# A Minibinder Against a DUF4276 Domain-Containing Protein

An isoleucine sat at the start of a target helix, offering a binder both a nonpolar side chain and an accessible backbone. It belonged to a DUF4276 domain-containing protein from Campylobacterota, the target of an 80-residue minibinder. All structures and binding effects described here were computed, not observed.

Target sequence: MKIGLIVEGDSDKLFFEKYFKLNFKKNIIVVSPGKKGTCRILNKQNIHKDVQGLLKRGCEKVYILVDLDTQCDNNRQFDCILELKEWYKEKIQIQKLENTLVAIVAKEIESWMLSAWENSDNKSKEDFKKKFNEKKKLTEEDLVKKFLSSKKDIQKENNKSLKYFLEKLGI

Starting binder: MLLDEIVKELRSLGLMVNGRQTPDSFSYVDGDKHLFMKQISDDTVRVQLPRDERDNPGKEVTVSTVEEAKKALRDNGFIN

Computed backbone of the complex, before any changes:
């Protein structure tokens, strides 16, 4: 089964391509909006275009992976997973897209990486940075590279949003 | 509007005071417990409660009175 993922940024894409796809041996195509930090994952036209592109490439399912703590200040109004999912129904009209679902990443992809060390349900990127005892400012890409170098594996029992997504994939 | 009456009742009891209300919805988060309520018509509100935060659609109840809303919330551990 070929799976399409629409992610928030290039660091997310790096995680899925260099770790997730290989570690779980899943046939995955990942699309990201690039480096600009625009709110493309919250834009109907961009999402519909990306979904159609993935379906044309033979993806049987598409997941839109949205951080609960998205960086777009204009849309930083969601603390509630149910509200964010409803927003995708109302504004993005996700229900009009074939075989497409929203999966919430709580709180962000670094929380999933942190699951390799500890329960991360209420943990953030800042908690993940602490694992490396770095005093320098680390980019999101640097954090993914640190995770890859650690040779650890994410643990679905340590993060509920991760567990949900893995179970949707039959893992 | 029924949603306004529900939210007013909850806040008068000191419950869910940090919830956020829009003209047709109310959201509340307490740790892993997420609540979303949506005004469907003048006298009906859809109450969404996750079975698991990832289940879509989750648990859903349509209510027509403040007391029905309070029962749904009580049955799911949001209020006593």

That isoleucine, I81, formed a nonpolar patch with C80 and L82, bordered by the target's acidic D79, E83, E86 and E90. The binder covered it with a β-sheet bearing S27, V29, H34 and F36, while its R20, R46 and K38 paired with E83, E86 and E90, respectively. Throughout, residues numbered below 60 are the binder's and the rest are the target's. Each variant was compared with its parent sequence, the best design up to that point.

## R20Y and F36N

Adding R20Y and F36N was predicted to make binding far weaker. Binder R20 had formed a salt bridge with target E83, and F36 had rested on L82, E83 and E86. The variant could not be placed reliably on the target. Losing a charge and a nonpolar ring together was a plausible cause.

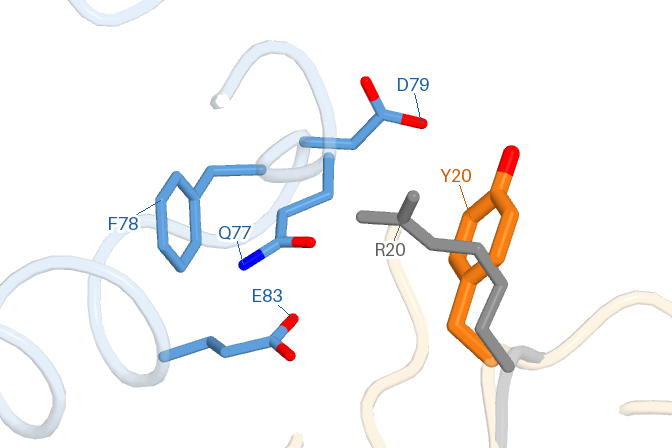
R20Y is laid onto the parent's pose near target Q77, F78, D79 and E83, with the old side chain gray, the new one orange and target residues blue. Throughout, dashed lines are the polar contacts of just the one model drawn; the text goes by what most predictions agree on, which may be fewer bonds.

## V29H, H34F and Q48L

Here V29H, H34F and Q48L were examined. Modelled binding was greatly diminished, and no dependable complex emerged. V29 had covered target D79 and C80, while Q48 had only grazed the helix. H34 had lain across the patch and hydrogen-bonded to the I81 backbone, something a phenylalanine side chain cannot do.

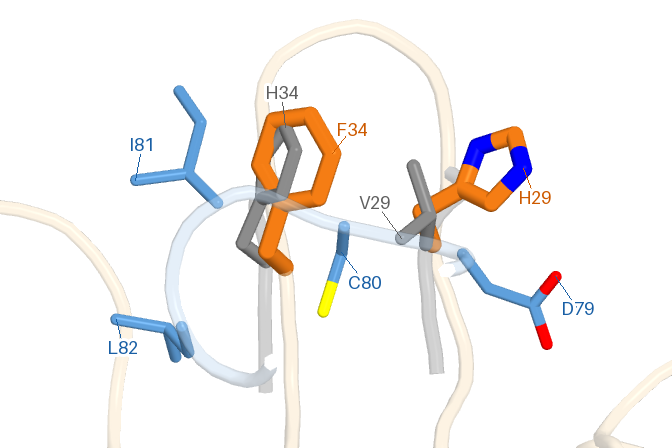
H34F and V29H are shown with target D79, C80, I81 and L82.

## R20S, V29K and R54D

The binder with R20S, V29K and R54D was expected to bind far less avidly than the parent sequence. Its position on the target was uncertain. Serine presumably forfeited the bridge to target E83, and lysine put a charge where valine had covered C80. R54 had merely brushed Y164.

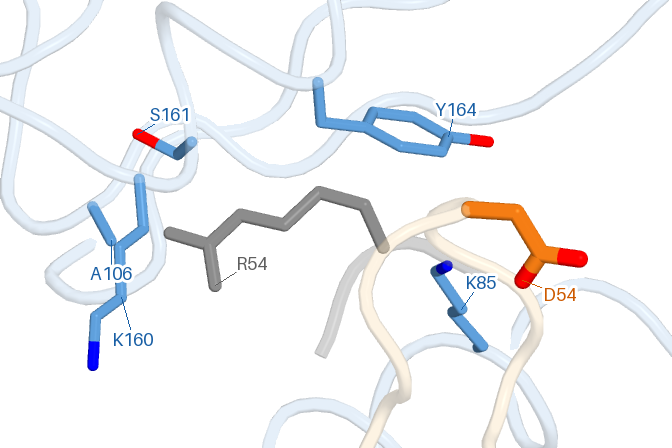
R54D is laid onto the parent's pose near target K85, K160, S161 and Y164.

## K38D, R54K and N56P

Adding K38D, R54K and N56P made computed binding much weaker, leaving no trustworthy arrangement to inspect. K38 had paired with target E90, so aspartate probably turned attraction into repulsion. R54 and N56 had made only marginal contact, although proline might also have distorted their loop.

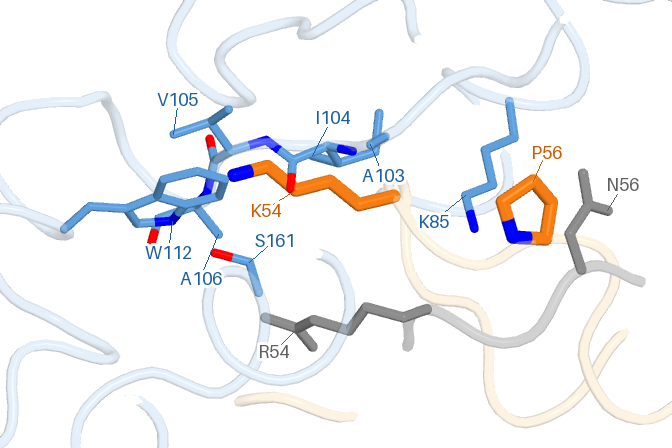
R54K and N56P are laid onto the parent's pose near target K85, I104, A106 and S161.

## F36L, E53A and D55F

This variant examined F36L, E53A and D55F. Predicted binding was essentially unaffected, and the starting sequence remained the parent. L36 kept target L82 and E86 but lost E83, and A53 gave up a faint contact with K160. F55 settled against I81, K160, S161 and Y164, where aspartate had hardly engaged the target. Gains and losses may have cancelled.

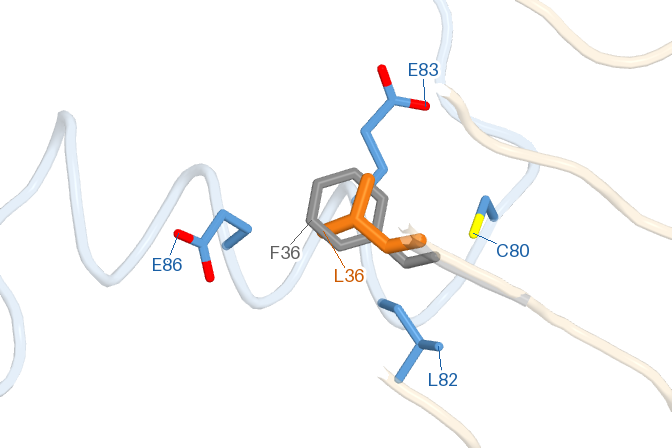
F36L is shown with target C80, L82, E83 and E86.

## R51Q, E53Y and N56D

The binder with R51Q, E53Y and N56D was predicted to bind more avidly than the parent sequence, and replaced it. Where glutamate had skimmed target K160, Y53 nestled among I81, I104, A106, K160, S161 and Y164, a partly nonpolar surface suited to an aromatic ring. Q51 and D56 contributed little direct contact, making tyrosine the likeliest contributor, though it was not tested alone. Elsewhere, D55 gained a salt bridge to K168, and R20 lost its bridge to E83.

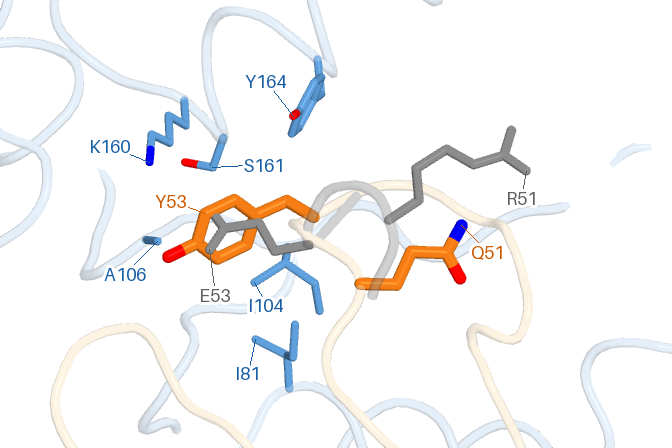
E53Y and R51Q are shown with target I81, I104, A106, K160, S161 and Y164.

## R46F and Y53R

Adding R46F and Y53R was expected to weaken binding. F46 lost arginine's salt bridge to target E86 and found no lasting substitute. R53 only grazed L68, I81, A106 and Y164, suggesting that a flexible, charged chain filled this space less well than the ring.

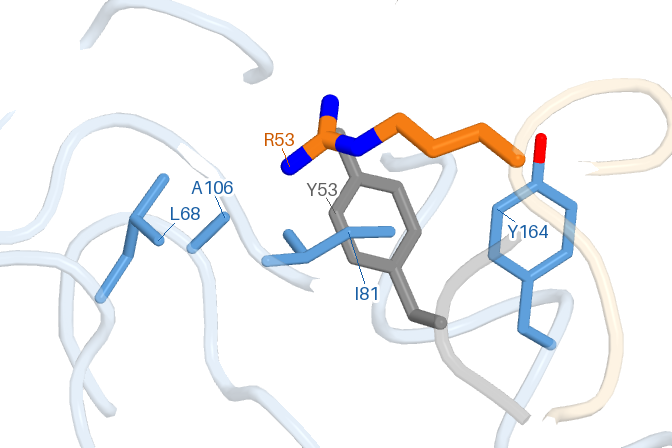
Y53R is shown near target L68, I81, A106 and Y164, with the parent laid onto the new pose.

## H34W, L35W and F36Y

Here H34W, L35W and F36Y were examined. Computed binding was sharply diminished, with no reliable pose. H34 and F36 had fitted against the target's nonpolar patch, which L35 scarcely reached. Enlarging all three probably crowded the interface and sacrificed histidine's hydrogen bond to I81.

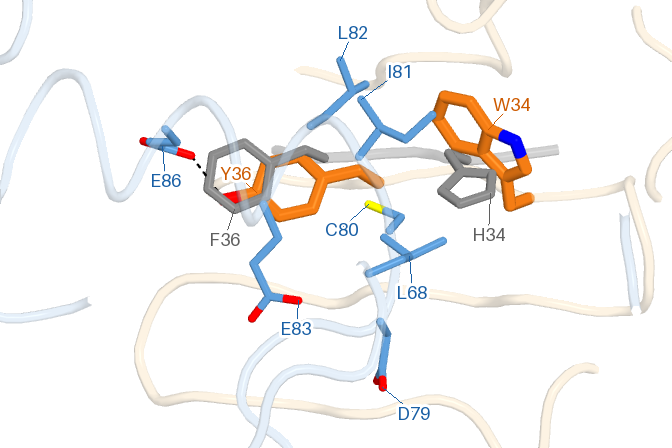
F36Y and H34W are shown with target C80, I81, L82, E83 and E86.

## P50E and D52Q

With P50E and D52Q, the binder was predicted to bind more avidly than the parent sequence, and both changes were kept. P50 had made no consistent contact, whereas E50 lay against target I81 and L82, presumably through its methylene groups. Q52 exchanged aspartate's glancing contact with I81 for packing against K160. The bridge from R20 to E83 also returned.

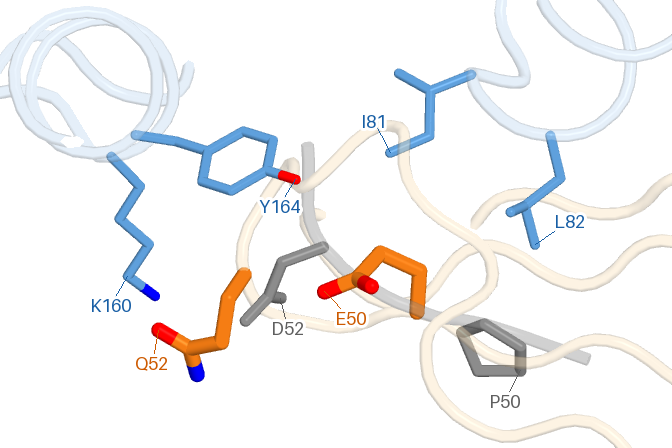
P50E and D52Q are shown with target I81, L82, K160 and Y164.

## Q48E, Y53A and R54A

Adding Q48E, Y53A and R54A made modelled binding weaker. Q48 had rested on target L82, while E48 brought a negative charge near E86. A53 lost tyrosine's packing and its hydrogen bond to N122, and position 54 shifted from Y164 to K163. D55 also let go of Y164 and its bridge to K168. Repulsion and lost packing could both have contributed.

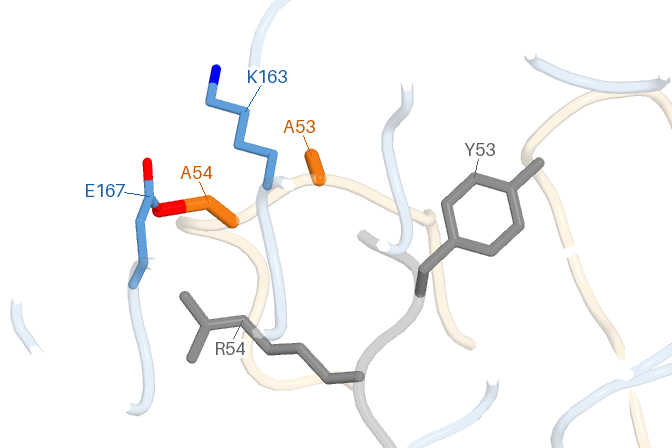
Y53A and R54A are shown near target K163 and E167, with the parent laid onto the new pose.

## F36K and E50K

This variant examined F36K and E50K. Predicted binding was greatly diminished. K36 kept target L82 and bridged to E86, but the ring's broader packing disappeared, as did the bridge from R46 to E86 and the contact of V29 with D79. K50 packed much as glutamate had, yet stood near K85, which probably repelled it.

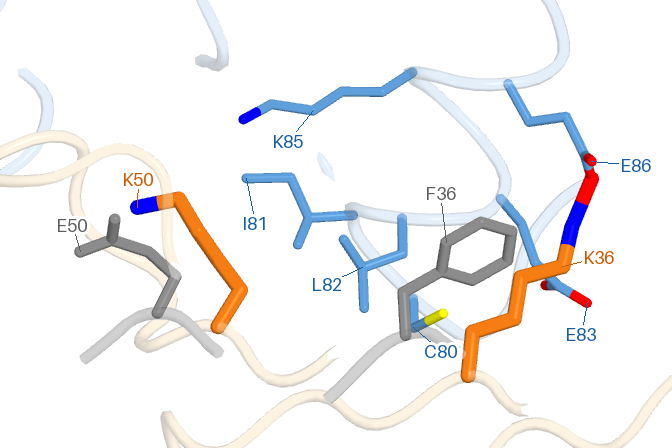
F36K and E50K are shown with target I81, L82, E83, K85 and E86.

## K38Y, E50Y and D55W

The binder with K38Y, E50Y and D55W was expected to bind much less avidly than the parent sequence. Y38 lost lysine's bridges to target E86 and E90, while Y50 retained I81 and L82. W55 reached V102 and I104 but surrendered the bridge to K168. Although R20 gained a bridge to D79, S27 released E83 and R46 no longer paired with E86. Added nonpolar contact apparently could not repay the polar losses.

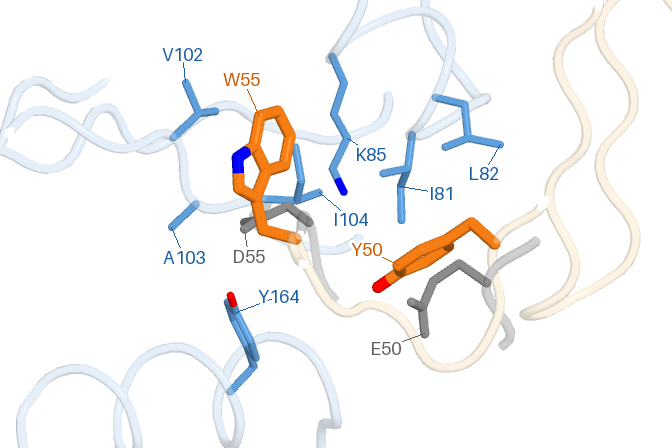
D55W and E50Y are shown with target I81, L82, K85, V102, I104 and Y164.

## R20A, R54K and D56N

Adding R20A, R54K and D56N was predicted to make binding weaker. A20 lost the bridge to target E83, and K54 lost arginine's contact with Y164. N56 hydrogen-bonded to K85 and Y164, which aspartate had only brushed, but the bridges from K38 to E86 and from D55 to K168 vanished. The lost charge pairs probably outweighed the new bonds.

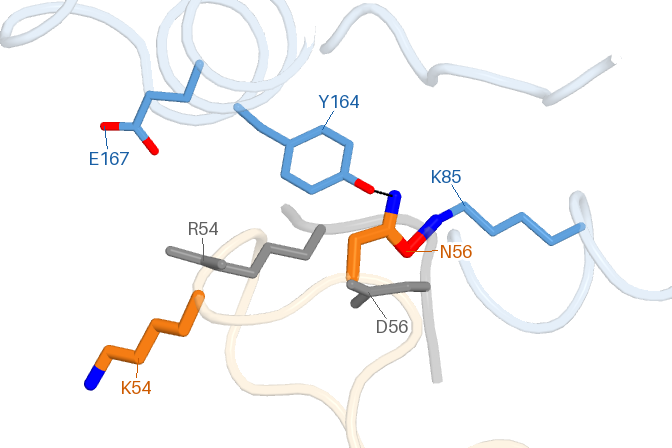
D56N and R54K are shown with target K85, Y164 and E167.

## V29I and E50R

Here V29I and E50R were examined. Modelled binding was severely diminished. I29 preserved valine's contacts with target D79 and C80. R50 kept L82, lost I81 and carried a positive charge close to K85. The parallel with E50K pointed to repulsion, although neither change was tested alone.

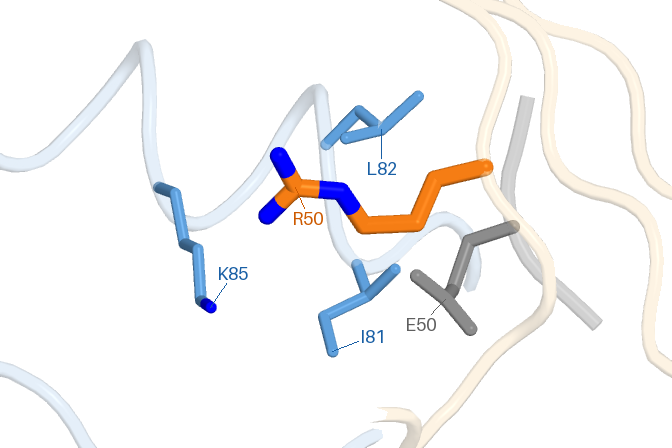
E50R is shown with target I81, L82 and K85.

## S27V, D55E and G58A

The binder with S27V, D55E and G58A was predicted to bind more avidly than the parent sequence, and these changes were kept. V27 stayed against target C80 and E83 without serine's hydrogen bond. E55 preserved the K168 bridge and the backbone hydrogen bond to K85 while newly reaching I81, A103 and I104, so its extra length may have added packing at no cost in charge. A58 lightly touched L82 and K85, where glycine had no steady contact, and D56 gained a bridge to K85.

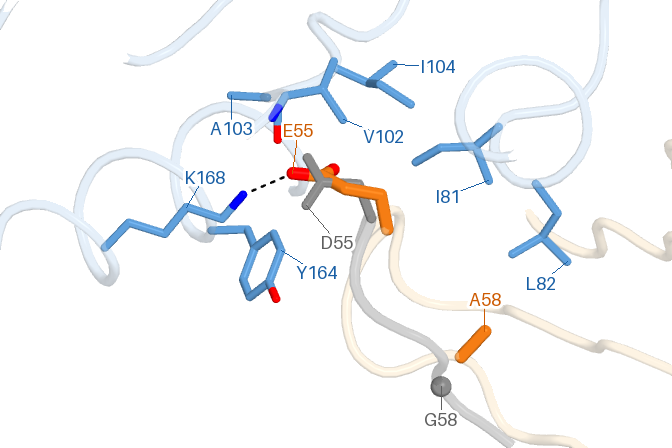
D55E and G58A are shown with target I81, L82, A103, I104, Y164 and K168.

## What the target favored

This last variant was the best overall, with a confidently modelled interface and far better predicted binding than the start. It carried S27V, P50E, R51Q, D52Q, E53Y, D55E, N56D and G58A.

Final binder: MLLDEIVKELRSLGLMVNGRQTPDSFVYVDGDKHLFMKQISDDTVRVQLEQQYREDPAKEVTVSTVEEAKKALRDNGFIN

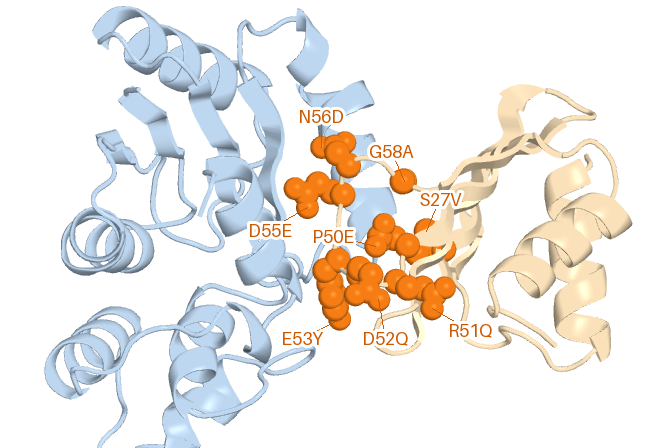
The final complex shows the target in pale blue and the binder in pale orange, with side chains that differ from the start as orange spheres.

Because changes came in groups, preferences at single positions remained inferences. Over the target's C80, I81 and L82, the predictions favored compact side chains at binder positions 27 and 29, a hydrogen-bonding histidine at 34, phenylalanine or perhaps leucine at 36, and glutamate at 50. They favored positive charges at 20, 38 and 46, opposite the acidic border. In the binder's loop, they favored tyrosine at 53 between target I81 and K160, arginine at 54 against Y164, and acidic residues at 55 and 56 facing K168 and K85.

The predictions counted against variants that crowded the central strand with larger rings, put a polar residue at 36, placed a positive charge at 50, removed the tyrosine at 53, or traded salt bridges for aromatic bulk.